# Nanobody mutations against an archaeal HEPN domain protein

The target is a HEPN domain-containing protein from Archaea.

Target sequence: MKGYEECMGNGLLRKIPPSRQKAGESMKAAKNWIGEAEKNIQNQTFNSSVISSYLAMFHSARSILFKDGVREKSHFCIARYLEEKYAKPGSLEQKWIDLLDYYRDLRHERPIQHKFFH

Starting nanobody, numbered sequentially along the chain: QVQLVESGGGLVQAGGSLRLSCAASGRDFNTLPMGWFRQAPGKEREFVAVVVAGFGITDYAHSVKGRFTISRDNAKNTVYLQMNSLKPEDTAVYYCAVEVSLKNRRRRRYWGQGTQVTVSS

The two are predicted to dock like this:
């Protein structure tokens, strides 16, 4: 998938009414997943740590989309939206988009050490 | 321009400990995965440990789990490998690595020069 334009053209990002309530609910979910990630990291449970950390980032990103009145149909496209509307204009550093992309892919790998840096 | 410099290698008796350091420079590393690999004579370079980007999540090769601990000091741009209960089979050149994003979402790995660890019987 190439980027934001393709996400829009394929209907994987759609306009919806902006909602501060849904944005707030997503932010609460993100905070709960941060708590789970911290527990999983302390317990050194790798797969659970990756999954819960990703969910924390995902729900934080989704909060932004709800505030902007956008609904994603693909996890890939949520990152493309943030890249286009936040990173390119300078409101968000690109490194956080790269991190979101990295964790999205990482949560599917087993065992992780065979895919580290490949 | 990324540079990685390893230190802390040396000769140690079996059962002993060493702490390797990798000083990174040239950019912000806080959101980048960093790790350690090793290469014994006549063998391919193999994964040892990683601290995954952003949240301090770690993973280890099965052969070192419970004996080695990777950690990161973001203020110093430094990654450490604490090696305990060392065995002769841990003898290798240890390499620090980082993976960075390039354009078109390609990724590139950078390596340090390596530091020798020798574990004697």
């Amino acid at each position: 998938m190439k980027g934001y334009e393709e996400c829009m053209g394929n209907g994987l990002l759609r306009k919806i009414p902006p909602s501060r309530q849904k944005a707030g609910e997503s932010m609460k979910a993100a905070k709960n997943w941060i708590g789970e990630a911290e527990k999983n990291i302390q317990n050194q449970t790798f797969n659970s740590s990756v999954i819960s950390s990703y969910l924390a980032m995902f729900h934080s990103a989704r909060s932004i989309l709800f505030k902007d009145g956008v609904r994603e149909k693909s996890h890939f496209c949520i990152a493309r939206y943030l890249e286009e509307k936040y990173a390119k204009p300078g409101s968000l550093e690109q490194k956080w988009i790269d991190l979101l992309d990295y964790y999205r892919d990482l949560r599917h790998e087993r065992p992780i050490q065979h895919k580290f840096f490949h | 321009q990324v540079q990685l410099v390893e230190s802390g290698g040396g000769l140690v008796q079996a059962g002993g400990s060493l702490r390797l350091s990798c000083a990174a420079s040239g950019r912000d590393f806080n959101t980048l995965p960093m790790g350690w690999f090793r290469q014994a004579p006549g063998k391919e370079r193999e994964f040892v440990a990683v601290v995954v980007a952003g949240f301090g999540i770690t993973d280890y090769a099965h052969s070192v789990k419970g004996r080695f601990t990777i950690s990161r000091d973001n203020a110093k741009n430094t990654v450490y490998l604490q090696m305990n209960s060392l065995k002769p089979e841990d003898t290798a050149v240890y390499y620090c690595a980082v993976e960075v994003s390039l354009k078109n979402r390609r990724r590139r790995r950078y390596w340090g020069q390596g530091t020798q660890v020798t574990v004697s019987s």

All structures and outcomes here are computed rather than measured, with each effect inferred by comparing predicted interfaces.

## Near the target's F117

The first variant combines G to D at position 54 in CDR2 with V to I at position 98 in CDR3, and scores below the starting design. The original residues only graze the target, at L99 and F117 respectively. The variant cannot be placed reliably on the target, so contacts offer no explanation, and both mutations are dropped.

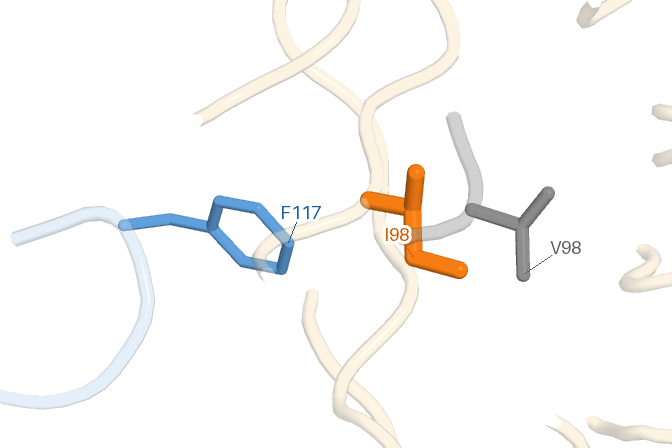
V to I at position 98 near target F117, with the old side chain gray, the new one orange and target residues blue. Each close-up shows one of several predicted models, with close polar atoms joined by dashes; only those that persist from model to model count as bonds in the text.

G to A at position 35, in CDR1, gives a poorer predicted binder. The added methyl group packs against target F117, but binder V52 loses target Y102 and L106, and binder R105 loses its hydrogen bond to the target's K2 backbone. Even a small side chain here may disturb the fit elsewhere.

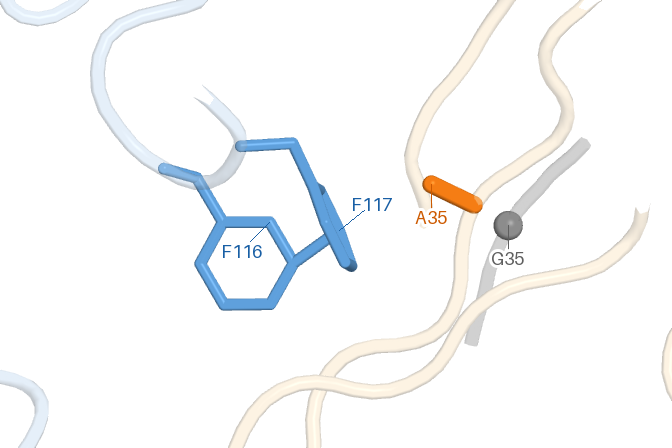
G to A at position 35, with target F116 and F117.

## CDR2 and CDR1 on the target's helices

With I to N at position 57 in CDR2, predicted affinity increases greatly. The isoleucine rested against target I41, F46, S49, V50 and Y103. Asparagine keeps the packing on I41, F46 and Y103 while hydrogen bonding to S53, Y103 and both the side chain and backbone of S49. Nearby, binder F55 gains target A37 and A56. The pocket looks hydrophobic, but its hydroxyl groups probably favor a partner that can donate and accept hydrogen bonds. This variant becomes the incumbent.

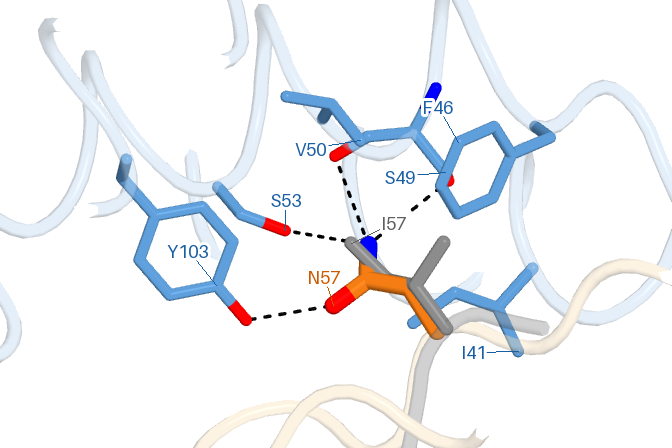
I to N at position 57 among target I41, F46, S49, V50, S53 and Y103.

N to T at position 30, in CDR1, is predicted to stabilize the complex. Where asparagine only brushed target K95, threonine forms a hydrogen bond to it, a plausible source of the gain. The mutation joins N57 in the incumbent.

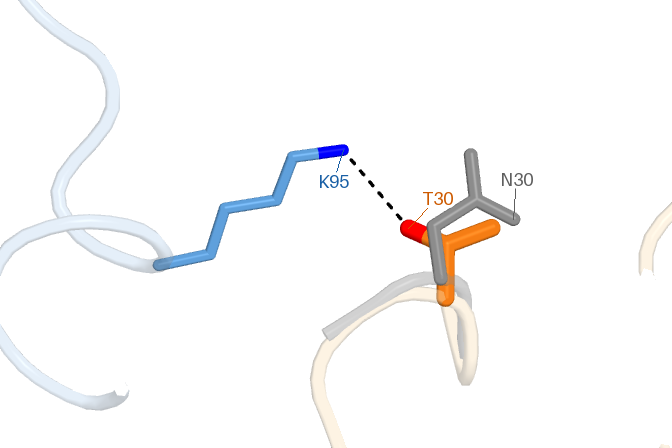
N to T at position 30 beside target K95.

T to I at position 58, in CDR2, leaves predicted affinity essentially unchanged. Both side chains merely skim target F46, so the extra hydrophobic surface finds little to cover. The incumbent keeps threonine.

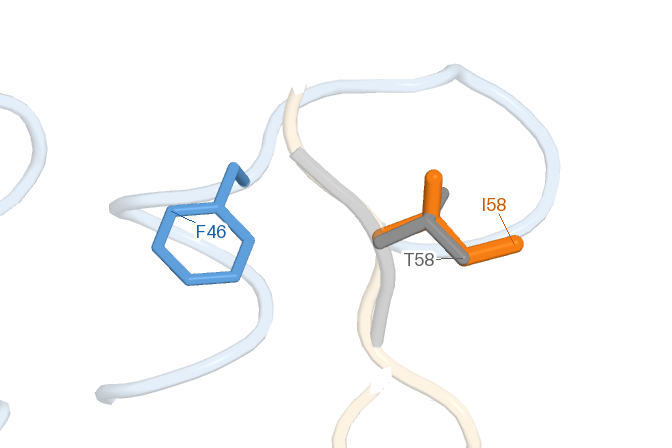
T to I at position 58 near target F46.

## Around the target's C-terminal segment

A variant with R to P at position 109, in CDR3, scores level with the incumbent and is not kept. Proline still packs on target F117 but gives up arginine's hydrogen bonds to the F116 and F117 backbone. Binder A97 and W111 gain contact with F117 as binder F47 loses it, so repacking may offset the missing bonds.

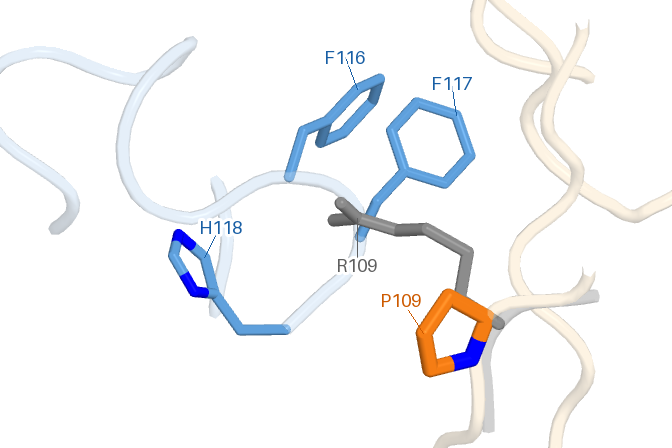
R to P at position 109, with target F116, F117 and H118.

Together, M to V at position 34 and G to F at position 35 make a far poorer predicted binder. Both CDR1 residues had lightly touched target F117. Now V34 has no stable contact, and F35 only grazes target Y102 and I112. As with alanine, position 35 may lack room, although the valine could share the blame.

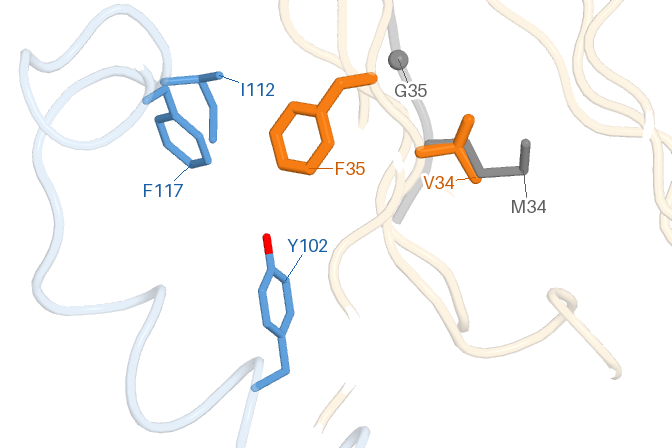
M to V at position 34 and G to F at position 35, with target Y102, I112 and F117.

Predicted affinity decreases with E to P at position 99. This CDR3 residue packs on target F116 and F117 before and after, but further along the loop S101 loses target D98 and R105 loses its packing on target R80. Proline restricts the backbone and may reshape the loop.

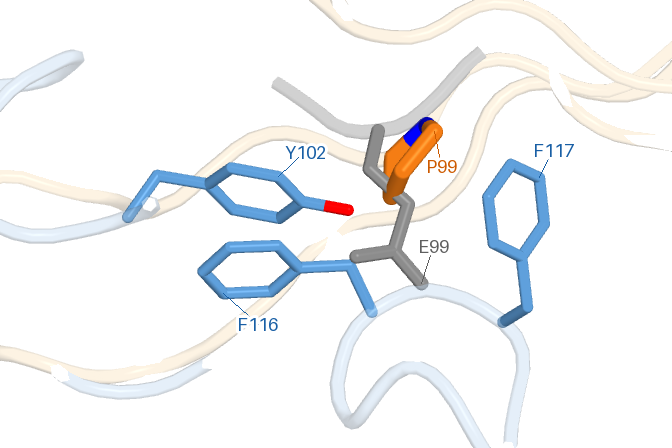
E to P at position 99, with target Y102, F116 and F117.

## Along the target's helical face

V to N at position 52, in CDR2, is predicted to destabilize the complex severely. Valine sat against the rings of target F46, Y102 and Y103. Asparagine hydrogen bonds to Y102 but loses packing on the other rings, and binder F55 loses its backbone hydrogen bond to Y103. The amide that suits position 57 seems a poor substitute for nonpolar packing here.

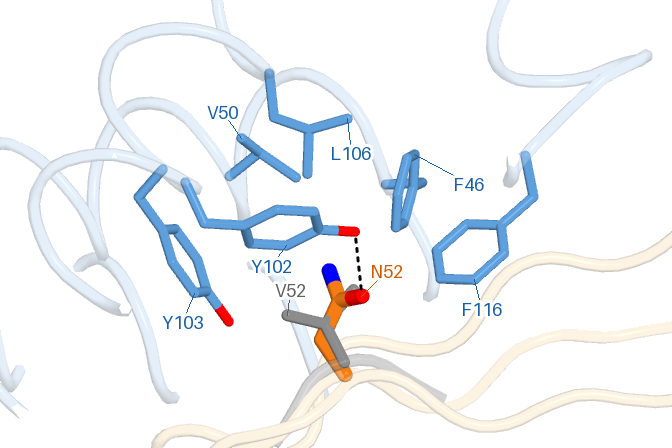
V to N at position 52, with target F46, Y102, Y103 and L106.

Pairing F to S at position 55 in CDR2 with R to P at position 105 in CDR3 scores far below the incumbent. F55 covered target A37, S53, A56, M57 and Y103, while R105 lay against target F76, R80 and D101. Neither replacement holds a steady contact, and the nanobody shifts on the target. Either loss could be responsible.

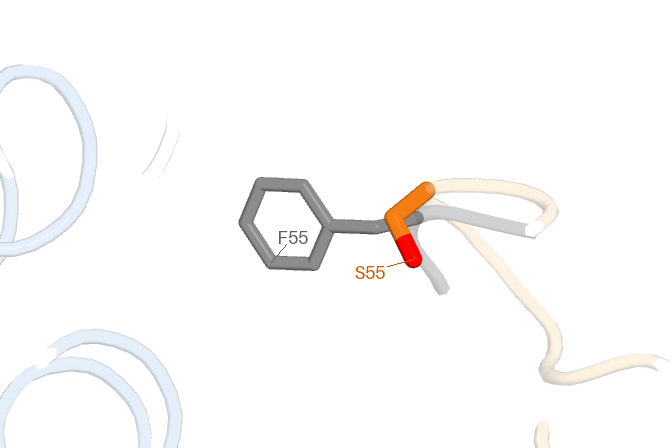
F to S at position 55, with the old binder laid onto the new pose and no target residue close enough to draw.

The variant with S to N at position 101, in CDR3, is a poorer predicted binder. Both residues pack on target D98, though binder R105 loses target D101. The larger side chain may nudge the loop, but the contacts say little more.

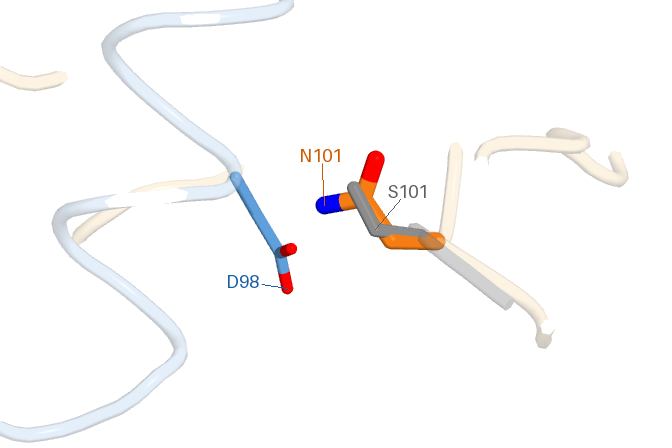
S to N at position 101 beside target D98.

T to Y at position 31, in CDR1, sharply decreases predicted affinity. Threonine nestled against target K95, W96 and L99. Tyrosine retains only K95, and binder T30 loses its hydrogen bond to that lysine. The ring is probably too bulky for the site.

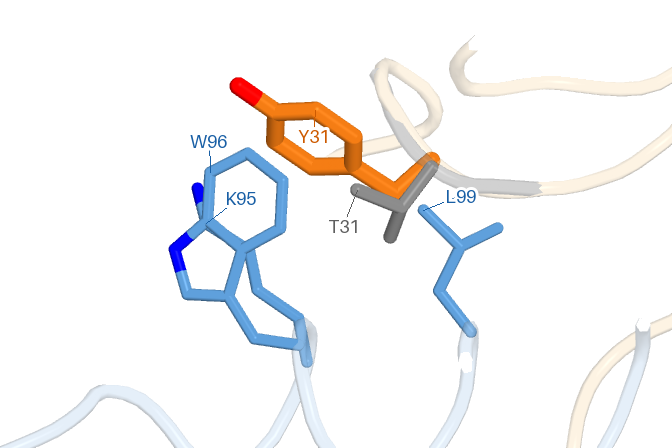
T to Y at position 31, with target K95, W96 and L99.

F to M at position 55, combined with R to Y at position 107 in CDR3, is predicted to destabilize the complex. Methionine keeps target A37 and S53 but loses A56, M57 and Y103. Tyrosine preserves packing on target Y102 and adds K115, but cannot form arginine's salt bridge with D105. Both losses are plausible costs, and this variant cannot separate them.

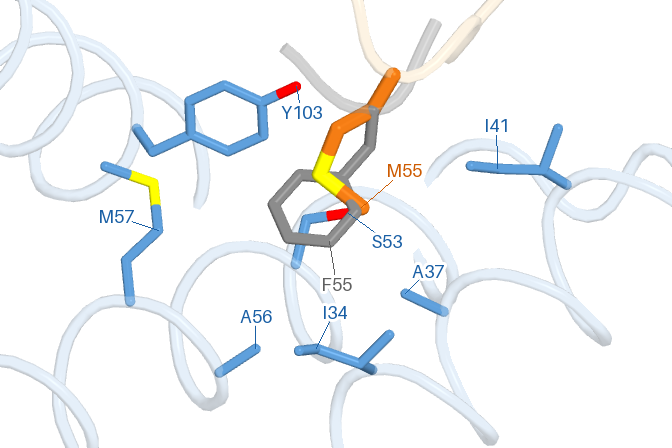
F to M at position 55, with target A37, S53, A56, M57 and Y103.

## From the target's aromatic patch to its charged rim

A to Q at position 97, at the base of CDR3, makes no appreciable difference to predicted affinity and is not adopted. Alanine had only a glancing contact with target F117, and glutamine has no lasting one, so little appears to be at stake.

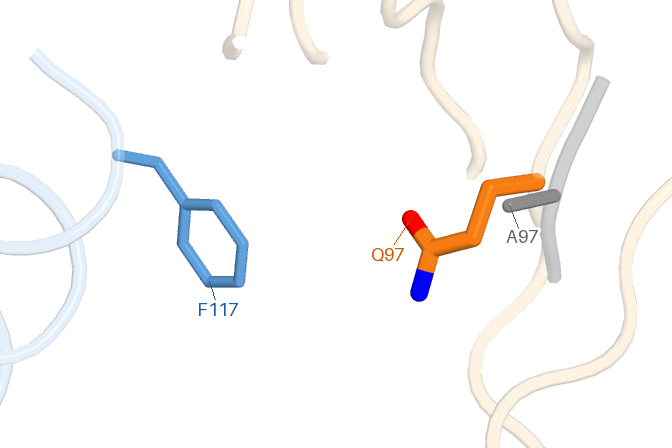
A to Q at position 97 near target F117.

Predicted affinity decreases steeply when V to T at position 50 accompanies R to D at position 107. In CDR2, residue 50 trades target F117 for F116. Residue 107 loses both the packing on target Y102 and the salt bridge with D105, and only brushes K115. Reversing the charge near an aspartate is a likely cost, though the more polar threonine may also contribute.

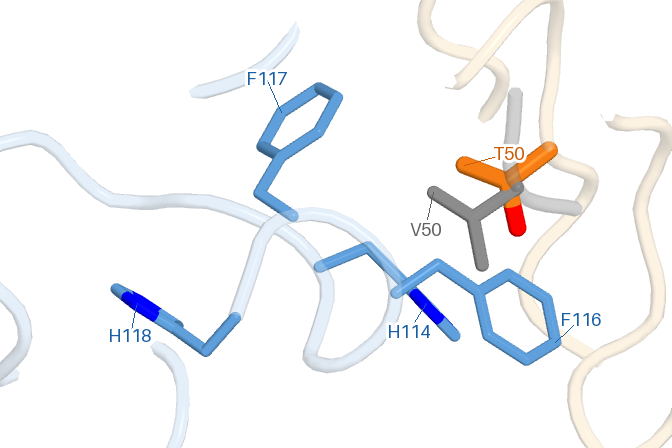
V to T at position 50, with target H114, F116, F117 and H118.

D to E at position 28 in CDR1, together with T to F at position 58, scores below the incumbent. Glutamate keeps the salt bridge with target K95 and remains near the like-charged E93. Phenylalanine reaches target I41 and Q44, while binder R105 loses target D101. These contacts do not clearly explain the decline.

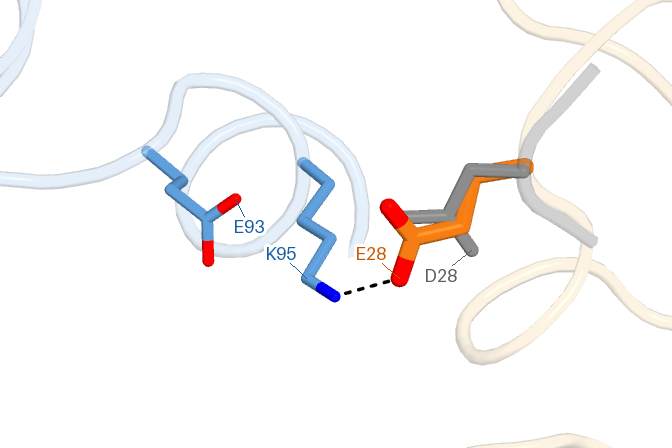
D to E at position 28, with target E93 and K95.

T to I at position 31 and P to S at position 33, both in CDR1, yield a better predicted binder. Isoleucine gives up threonine's packing on target K95, W96 and L99, only grazing L99. Serine keeps proline's contact with target Y102 and adds a hydrogen bond to it. The loop also rearranges: binder D28 loses its salt bridge with K95, T30 moves its hydrogen bond from K95 to target D98, and L32 packs on D98. The new polar contacts may outweigh the losses, but neither mutation is tested alone. Both enter the incumbent.

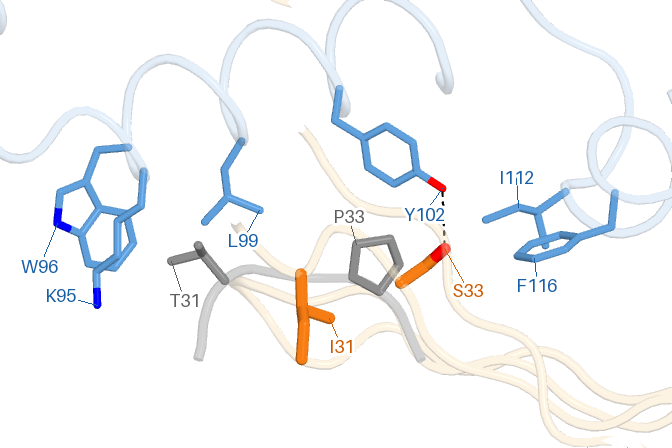
T to I at position 31 and P to S at position 33, with target K95, W96, L99 and Y102.

## What the target wants from a binder

The best design carries T30, I31, S33 and N57. It scores far above the starting nanobody, and its interface is predicted with confidence.

Final sequence: QVQLVESGGGLVQAGGSLRLSCAASGRDFTILSMGWFRQAPGKEREFVAVVVAGFGNTDYAHSVKGRFTISRDNAKNTVYLQMNSLKPEDTAVYYCAVEVSLKNRRRRRYWGQGTQVTVSS

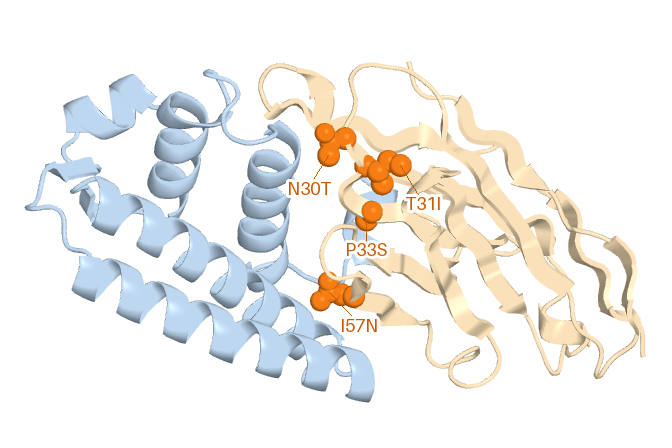
The final complex, with the target pale blue, the binder pale orange and side chains that differ from the start as orange spheres.

The predictions favor a CDR2 that mixes polar and nonpolar chemistry: an amide at position 57 for target S49, S53 and Y103, and a hydrophobic valine at 52 among target F46, Y102 and Y103. In CDR1 they favor threonine at 30, near target K95 and D98, and the I31 and S33 pair, with serine's hydroxyl meeting Y102.

They also support keeping binder F55 against target A37, A56 and M57, R105 near target E83, and R107 beside target D105, although these positions change only in paired mutations. Framework residues F37 and W111 help cover the target's C-terminal phenylalanines, while positions 58, 97 and 109 each tolerate a substitution without gain.

The predictions argue against enlarging G35 or S101, placing a large ring at 31 or proline at 99, and making position 52 polar.